The target is an aspartate/ornithine carbamoyltransferase carbamoyl-P binding domain-containing protein from Rhodoferax koreense.

Target sequence: MMCARPHIDLHGLPSLSRLLASARGLRNAPARSVRRLALRGSHLGLLTREVDKASAERFCRAAEALGAHVSQVTPALTDSSLPADIDRLAGVLARLYSGIECQGIAPSLVGRIAAKSGVPVFAGLATPAHPLAEAVTAMGGEGSDEEKWIWLIQAVLLERIG

Starting nanobody binder, numbered sequentially along the chain: QVQLVESGGGLVQAGGSLRLSCAASGSDIEFSVSGWYRQAPGKQRELVAAIFHNGSIKYADSVKGRFTLSRDNAKNTVYLQMNSLKPEDTAVYYCNVFGESEYWGQGTQVTVSS

Predicted complex (target, then binder):
């Protein structure tokens, strides 16, 4: 009788097994491998409002270790802003960034930015509330929980942006 | 009240150079993403170059190696040095500053004759 693997619903992301394989590969990869520098030259936006500093730092560390540049942005717009203004913001973000992480941003605003920008948009990928955080225990093997979390975030970034 | 004043446009022969300036007031460009967009007649406005708060710079592929973006935080001004100009660089050039909100200049015409 085989043990069932934990099932974590990663809605809109690659399957758990694909992400775990990718993250374990990152754990074992040489620091200068092509895979570890796949985001060299990319610019990513980190949209924050009322966010835990640790979550913002976690995203930055994950992305920057892959060679990306991260810009933290606190948008003036809210979920009650005019749709045309939100669409304009989404256009600015898409012209500047290859991908966008949103932390502490109203879900409806994140959804509209995602629908209108045409680049990958993540809803709190590096936050404890994201289902990816539950995959940390499934990583197993060596490394701290924080290191495993970073590798999982990186696996997502490589799949969606890289 | 944020205002952006562009200068430095004009008529130049192919192979020539121009330097665009954008002086900002009412916002610190050091803490914003700032740069230049351009729009040729009948075309969509496109990014030319942007400088991020950490000093990293993104260039459109069509201008890499010919254009240099720089920022003077003390003068609150962003500059675009345009070298080796081509007729296809002809457009209205717009300064843009993005922080909590997005701001645009009035535009300055650059015309490159063959």

All structures and binding effects described here are predicted by computation, not measured in a laboratory.

## Candidate 1: positions 31 and 98

This candidate changes the binder's phenylalanine 31 to asparagine and phenylalanine 98 to leucine. Of the starting design and this variant, the better predicted binder is the variant, which becomes the best design so far.

Position 31, in CDR1, has no steady target contact in either form. In CDR3, Phe98 lies against the target's Val73, Leu89, Val92 and Leu93, while the smaller Leu98 keeps only Val73. Binder Ser56 also loses touch with target His69. These losses do not explain the gain, and neither substitution can take the credit alone.

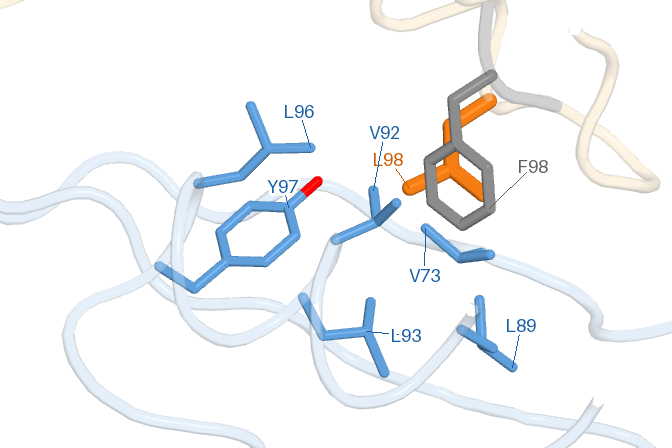
Phenylalanine 98 to leucine, with the old side chain gray, the new one orange, and target residues including Val73, Leu89, Val92 and Leu93 blue. These views use one predicted model apiece and draw its polar contacts as dashes; the description keeps to bonds found in a majority of the models.

## Candidate 2: position 33

With valine 33 changed to histidine, the binder is predicted to hold the target far less tightly. Val33, in CDR1, rests against the target's Leu96, whereas the variant cannot be placed with confidence. A larger, polar ring probably fits poorly against this hydrophobic helix residue. Valine stays.

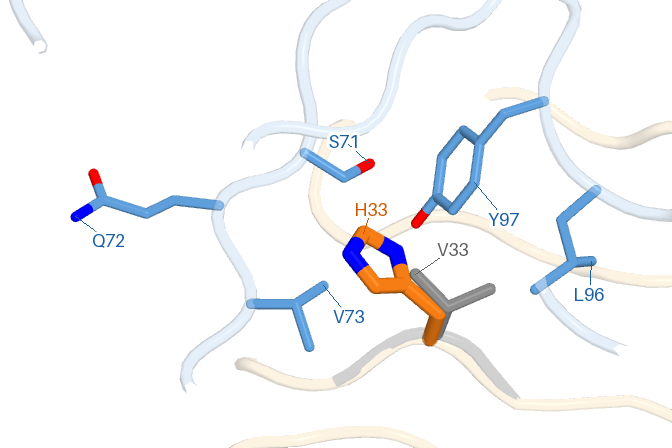
Valine 33 to histidine, laid onto the earlier pose, near target Val73, Leu96 and Tyr97.

## Candidate 3: position 98

For leucine 98 to glutamine, the prediction reads: probably a much worse binder. Leu98 makes a nonpolar contact with the target's Val73, and with glutamine no reliable arrangement of the complex emerges. An amide needs hydrogen-bond partners, which this patch of valines and leucines is unlikely to supply. Leucine is retained.

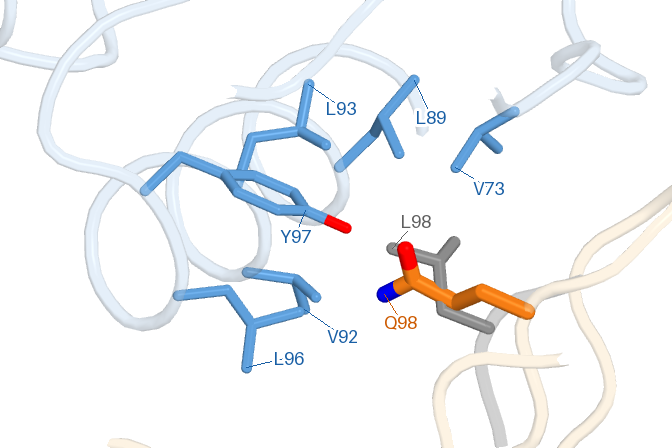
Leucine 98 to glutamine among target Val73, Leu89, Val92 and Leu93.

## Candidate 4: position 58

Next comes lysine 58 to glutamate. Between this variant and the best design so far, the predictions favor the existing design by a wide margin. Lys58, in CDR2, hydrogen-bonds to the backbone of the target's Arg95 and Leu96, while the glutamate variant has no dependable placement. Lysine can donate hydrogen bonds to backbone carbonyl oxygens, and a carboxylate cannot, which may explain the loss.

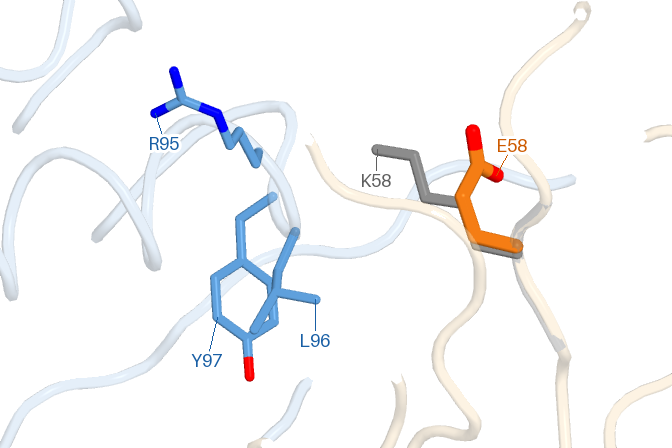
Lysine 58 to glutamate, laid onto the earlier pose, beside target Arg95 and Leu96.

## Candidate 5: position 102

With glutamate 102 changed to leucine, the binder appears in the model to grip the target much more tightly. Glu102, in CDR3, touches the target's Val92, and Leu102 keeps that contact while adding Arg88 on the same helix. Leucine plausibly suits both the valine and the hydrocarbon stem of the arginine, covering them without burying a charge. The substitution is carried forward.

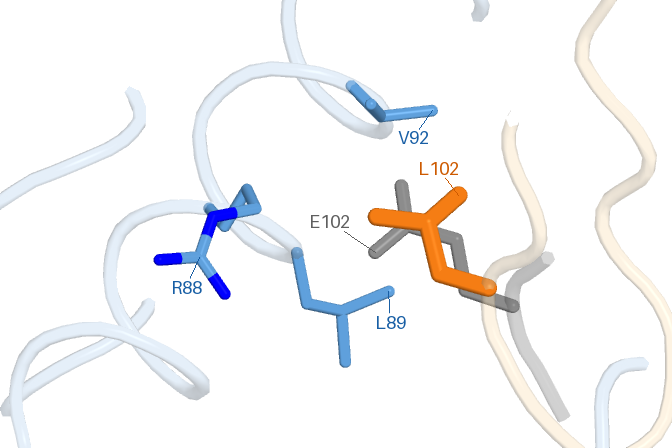
Glutamate 102 to leucine beside target Arg88, Leu89 and Val92.

## Candidate 6: position 58

The computed verdict on lysine 58 to arginine is that it probably makes a worse binder. Arg58 hydrogen-bonds to the backbone of the target's Arg95 and Leu96, just as Lys58 does, so the contacts do not explain the drop. A positive charge is apparently not enough, and the broader guanidinium group may fit less comfortably. Lysine stays.

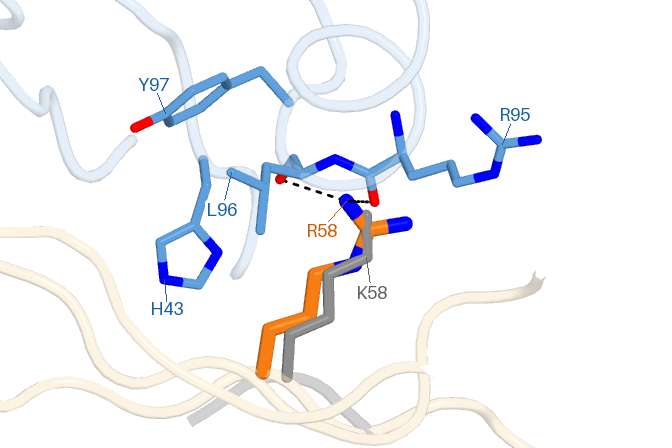
Lysine 58 to arginine beside target Arg95, Leu96 and Tyr97.

## Candidate 7: position 98

This candidate changes leucine 98 to isoleucine. Of the two forms, the better predicted binder is the existing one, with leucine. Ile98 meets the target's Val92 in place of Val73, and binder Val33 loses its contact with target Leu96. Isoleucine has the same size as leucine but branches nearer the backbone, so shape seems to matter here as well as hydrophobicity.

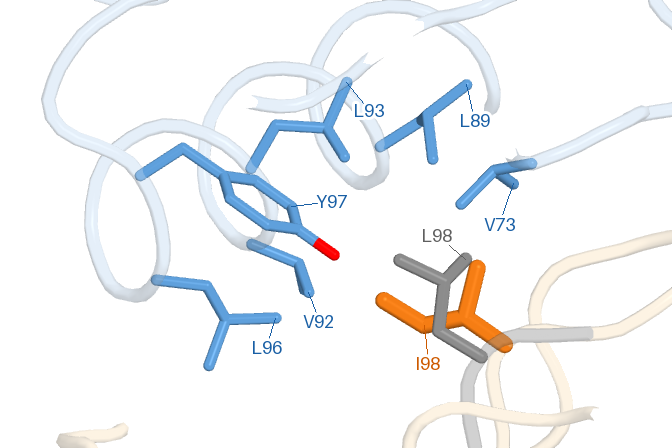
Leucine 98 to isoleucine near target Val73, Val92 and Leu96.

## Candidate 8: positions 100 and 102

With glutamate 100 changed to tyrosine and leucine 102 to tyrosine, the binder is expected to bind far less tightly. Glu100, in CDR3, forms a backbone-to-backbone hydrogen bond with the target's Ala76, whereas Tyr100 only grazes the loop from Thr74 to Ala76. Tyr102 trades the target's Arg88 and Val92 for Leu89. The bulky rings may displace CDR3, but this candidate cannot separate their effects. Neither is kept.

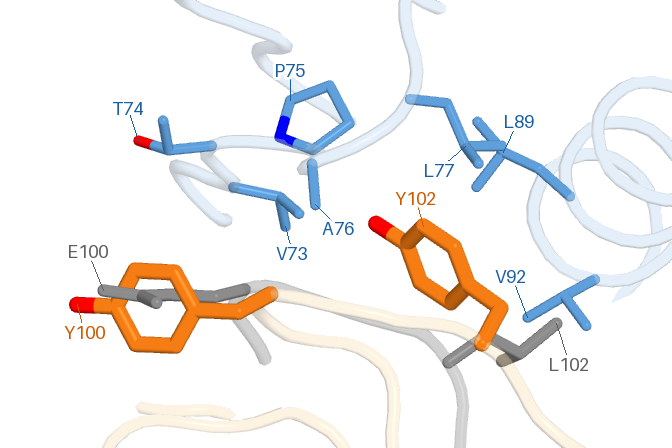
Glutamate 100 and leucine 102 to tyrosine, near target Ala76, Leu89 and Val92.

## Candidate 9: positions 52 and 54

In CDR2, phenylalanine 52 becomes tyrosine and asparagine 54 becomes histidine. The prediction for the pair: probably a worse binder, so both are set aside.

Tyr52 keeps the phenylalanine's contacts with the target's His43, Leu96 and Tyr97 and adds a hydrogen bond to the Leu96 backbone. However, binder Lys58 loses its own bond there, suggesting competition for one acceptor. His54 merely rests against target His69, to which Asn54 hydrogen-bonds. Either change could be responsible.

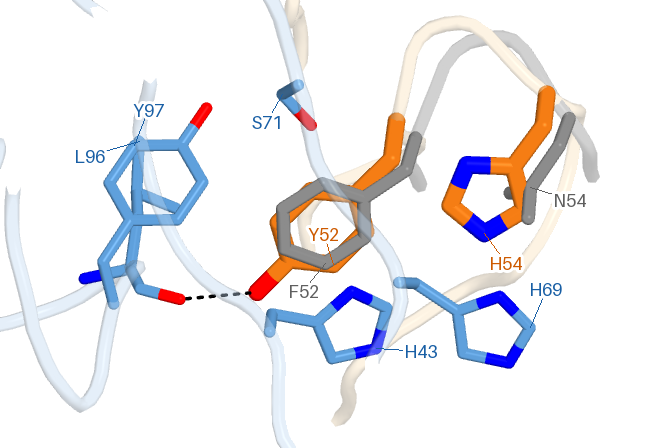
Phenylalanine 52 to tyrosine and asparagine 54 to histidine, with target His43, His69, Leu96 and Tyr97.

## Candidate 10: position 52

Here phenylalanine 52 becomes leucine. Of this variant and the best design so far, the latter is by far the better predicted binder. The variant docks differently, with Leu52 against the target's Glu134 and Thr137 instead of His43, Leu96 and Tyr97. Leucine is hydrophobic but lacks a flat aromatic face, which may be what holds the binder at the original site.

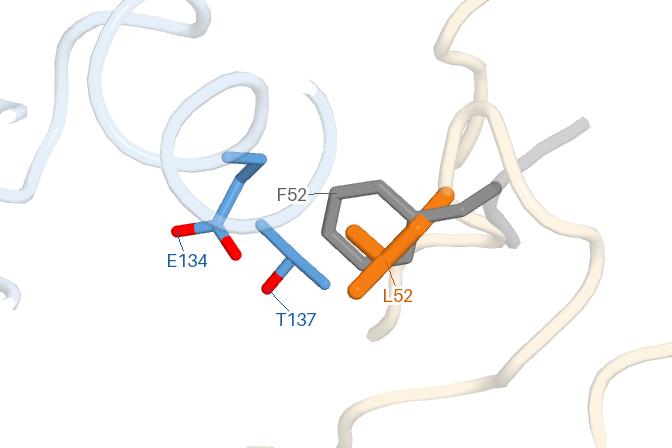
Phenylalanine 52 to leucine, with the old binder laid onto the new pose, near target Glu134 and Thr137.

## Candidate 11: position 96

With the binder's asparagine 96 changed to leucine, predicted binding is much weaker. Asn96, in CDR3, only brushes the target's Val92. The leucine sits fully against it, and binder Tyr37 gains a hydrogen bond to that valine's backbone. These added contacts do not account for the result, and they show that more contact need not mean a better design. Asparagine stays.

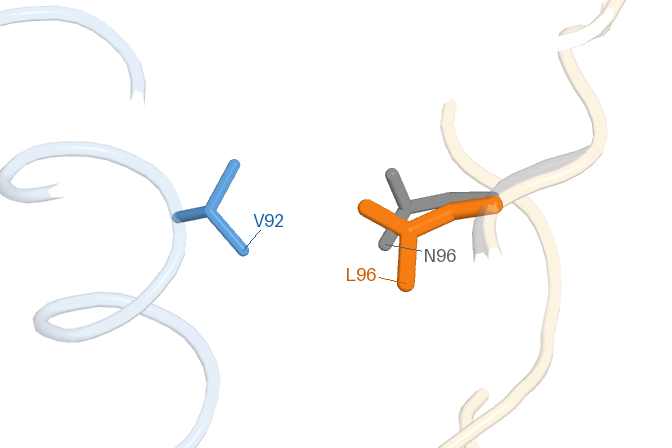
Asparagine 96 to leucine beside target Val92.

## Candidate 12: position 101

For serine 101 to asparagine, the model's assessment is a probable improvement in binding. Both side chains are small and polar, and either residue makes only glancing contact with the target's Ala76. The contacts leave the gain unexplained, though an effect on the shape of CDR3 is possible. Asn101 joins the best design so far.

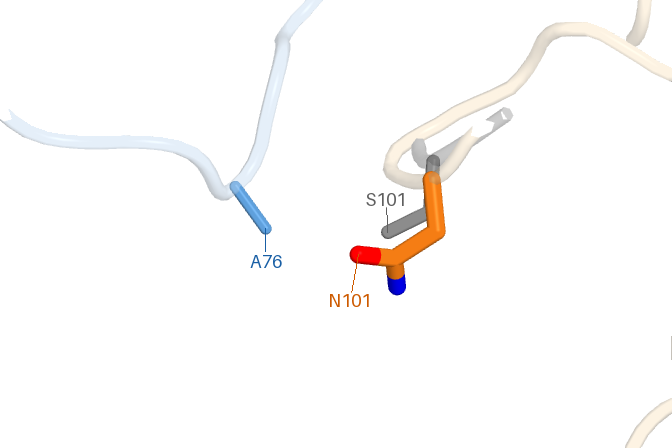
Serine 101 to asparagine beside target Ala76.

## Candidate 13: position 53

This candidate changes histidine 53 to glycine. Of the two forms, the histidine version is predicted to bind better and is retained. His53, in CDR2, lightly touches the target's strand at Ser71 and Gln72, while Gly53 has no lasting contact. That light touch may be useful, or glycine may leave the loop too flexible.

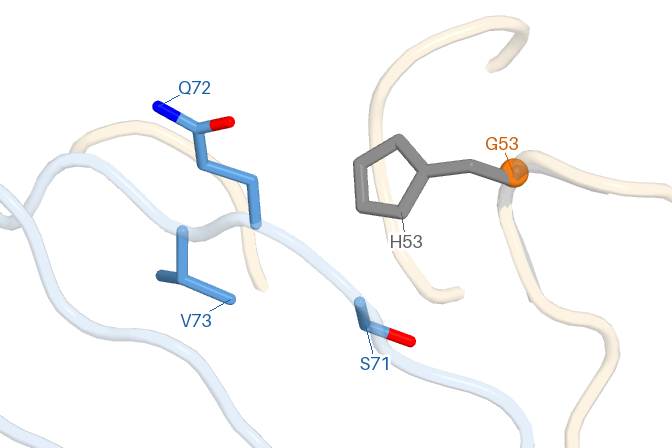
Histidine 53 to glycine near target Ser71, Gln72 and Val73.

## Candidate 14: position 52

With phenylalanine 52 changed to glutamine, the modelled binding is far weaker. The binder again docks differently, leaving behind the contacts of Phe52 with the target's His43, Leu96 and Tyr97. Gln52 instead hydrogen-bonds to target Glu134 and lies against Thr137. Since leucine and glutamine both shift the binder while tyrosine keeps the original contacts, the aromatic ring looks important. Phenylalanine stays.

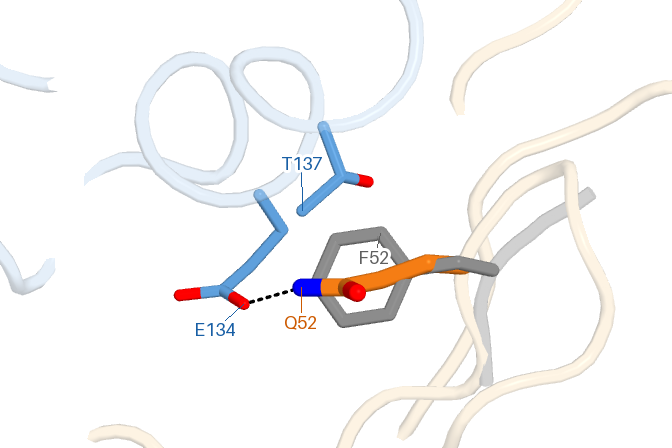
Phenylalanine 52 to glutamine, with the old binder laid onto the new pose, near target Glu134 and Thr137.

## Candidate 15: position 102

For leucine 102 to tyrosine on its own, the prediction is a binder that is probably much worse. Like Leu102, Tyr102 touches the target's Arg88. It also reaches Leu89 and hydrogen-bonds to the Asp85 backbone, but gives up Val92, which the long ring may overshoot. This substitution alone could account for the drop in candidate 8. Leucine is kept.

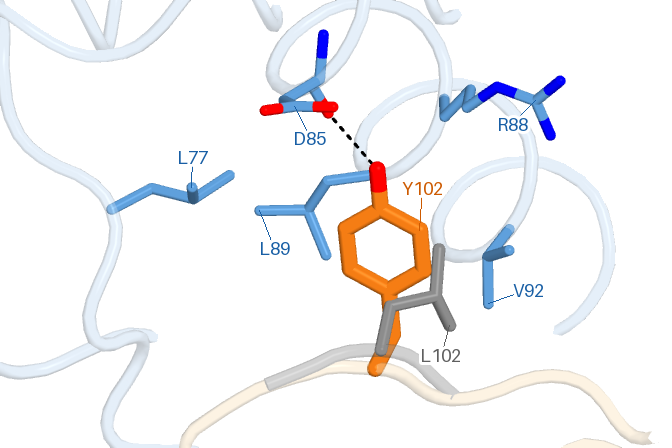
Leucine 102 to tyrosine near target Asp85, Arg88, Leu89 and Val92.

## Candidate 16: position 54

Here asparagine 54 becomes aspartate. Of this variant and the best design so far, the better predicted binder is the variant, which is carried forward. Both residues hydrogen-bond to the target's His69, and they are nearly identical in shape. The negative carboxylate may be the stronger acceptor, especially if the histidine carries some positive charge.

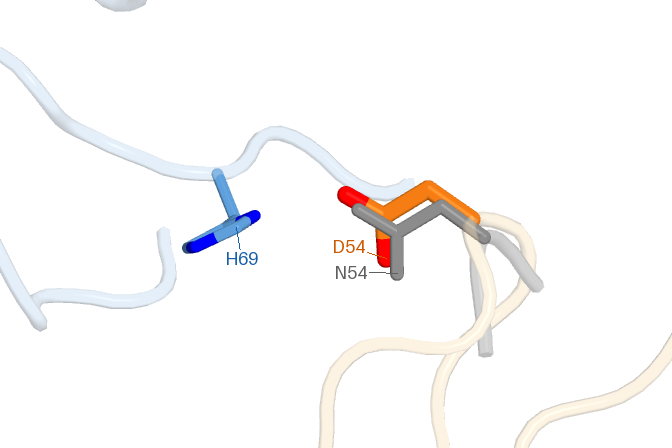
Asparagine 54 to aspartate beside target His69.

## Candidate 17: position 100

With glutamate 100 changed to methionine, the binder is predicted to bind about as tightly as before. Met100 preserves the backbone hydrogen bond with the target's Ala76 and also nestles against that residue. The useful interaction probably belongs to the main chain, which either flexible side chain can leave in place. With no clear gain, glutamate stays.

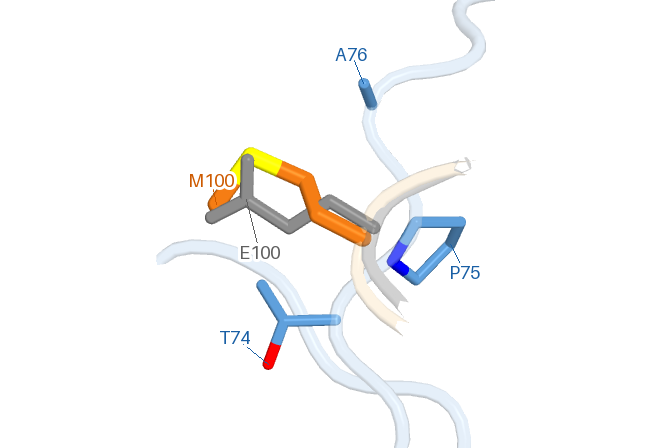
Glutamate 100 to methionine beside target Thr74, Pro75 and Ala76.

## Candidate 18: position 98

The computed reading of leucine 98 to glutamate: probably a worse binder. Leu98 touches the target's Val73, whereas Glu98 forms no stable contact, as might be expected of a charge facing a nonpolar patch. The contacts do not explain why the loss is smaller than with glutamine. Leucine remains.

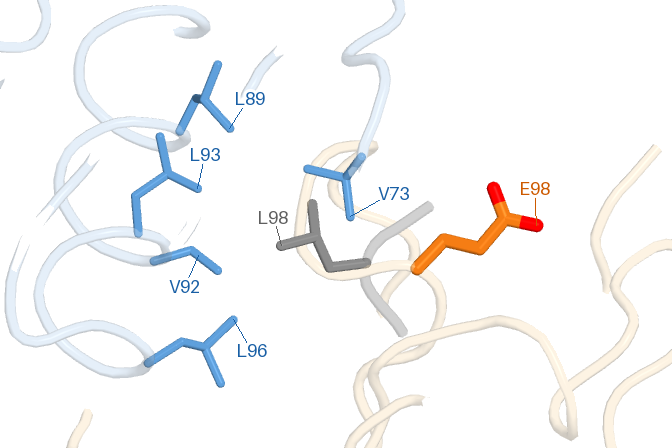
Leucine 98 to glutamate among target Val73, Leu89, Val92 and Leu93.

## The overall best design

The best design is candidate 16, which carries Asn31, Asp54, Leu98, Asn101 and Leu102. It is predicted to bind far better than the starting nanobody, and its interface is modelled with confidence.

Its sequence is: QVQLVESGGGLVQAGGSLRLSCAASGSDIENSVSGWYRQAPGKQRELVAAIFHDGSIKYADSVKGRFTLSRDNAKNTVYLQMNSLKPEDTAVYYCNVLGENLYWGQGTQVTVSS

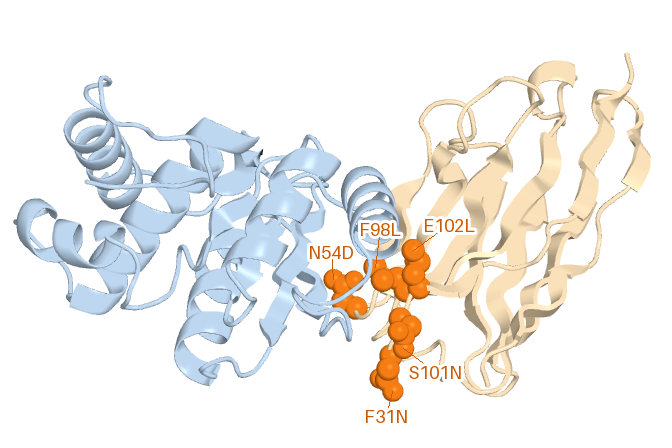
The final complex, with the target pale blue, the binder pale orange and side chains that differ from the start as orange spheres.

## What the target wants from a binder

Along the target's helix from Arg88 to Leu96, the predictions favor mostly nonpolar contact. Binder Leu102 covers Arg88 and Val92 and gives the largest single gain, while the compact Val33 meets Leu96. The binder's framework contributes too, with Tyr37 against Arg95, Leu47 against Arg95 and Leu96, and Trp104 against Val92. Nearby, the predictions favor leucine at binder position 98, against target Val73, and an aromatic ring at 52, against target His43, Leu96 and Tyr97.

The favored polar contacts are specific. Binder Lys58 bonds to the backbone of target Arg95 and Leu96, Ser56 to His43, and Asp54 to His69. Position 100 bonds to target Ala76 through its backbone and accepts glutamate or methionine. Asparagine is preferred to serine at 101, for reasons that remain unclear.

In the binder, the predictions argue against histidine at 33, leucine or glutamine at 52, glycine at 53, glutamate or arginine at 58, leucine at 96, isoleucine or polar side chains at 98, and tyrosine at 102. Overall, they favor side chains whose shape and chemistry fit the local surface over those that simply add contacts.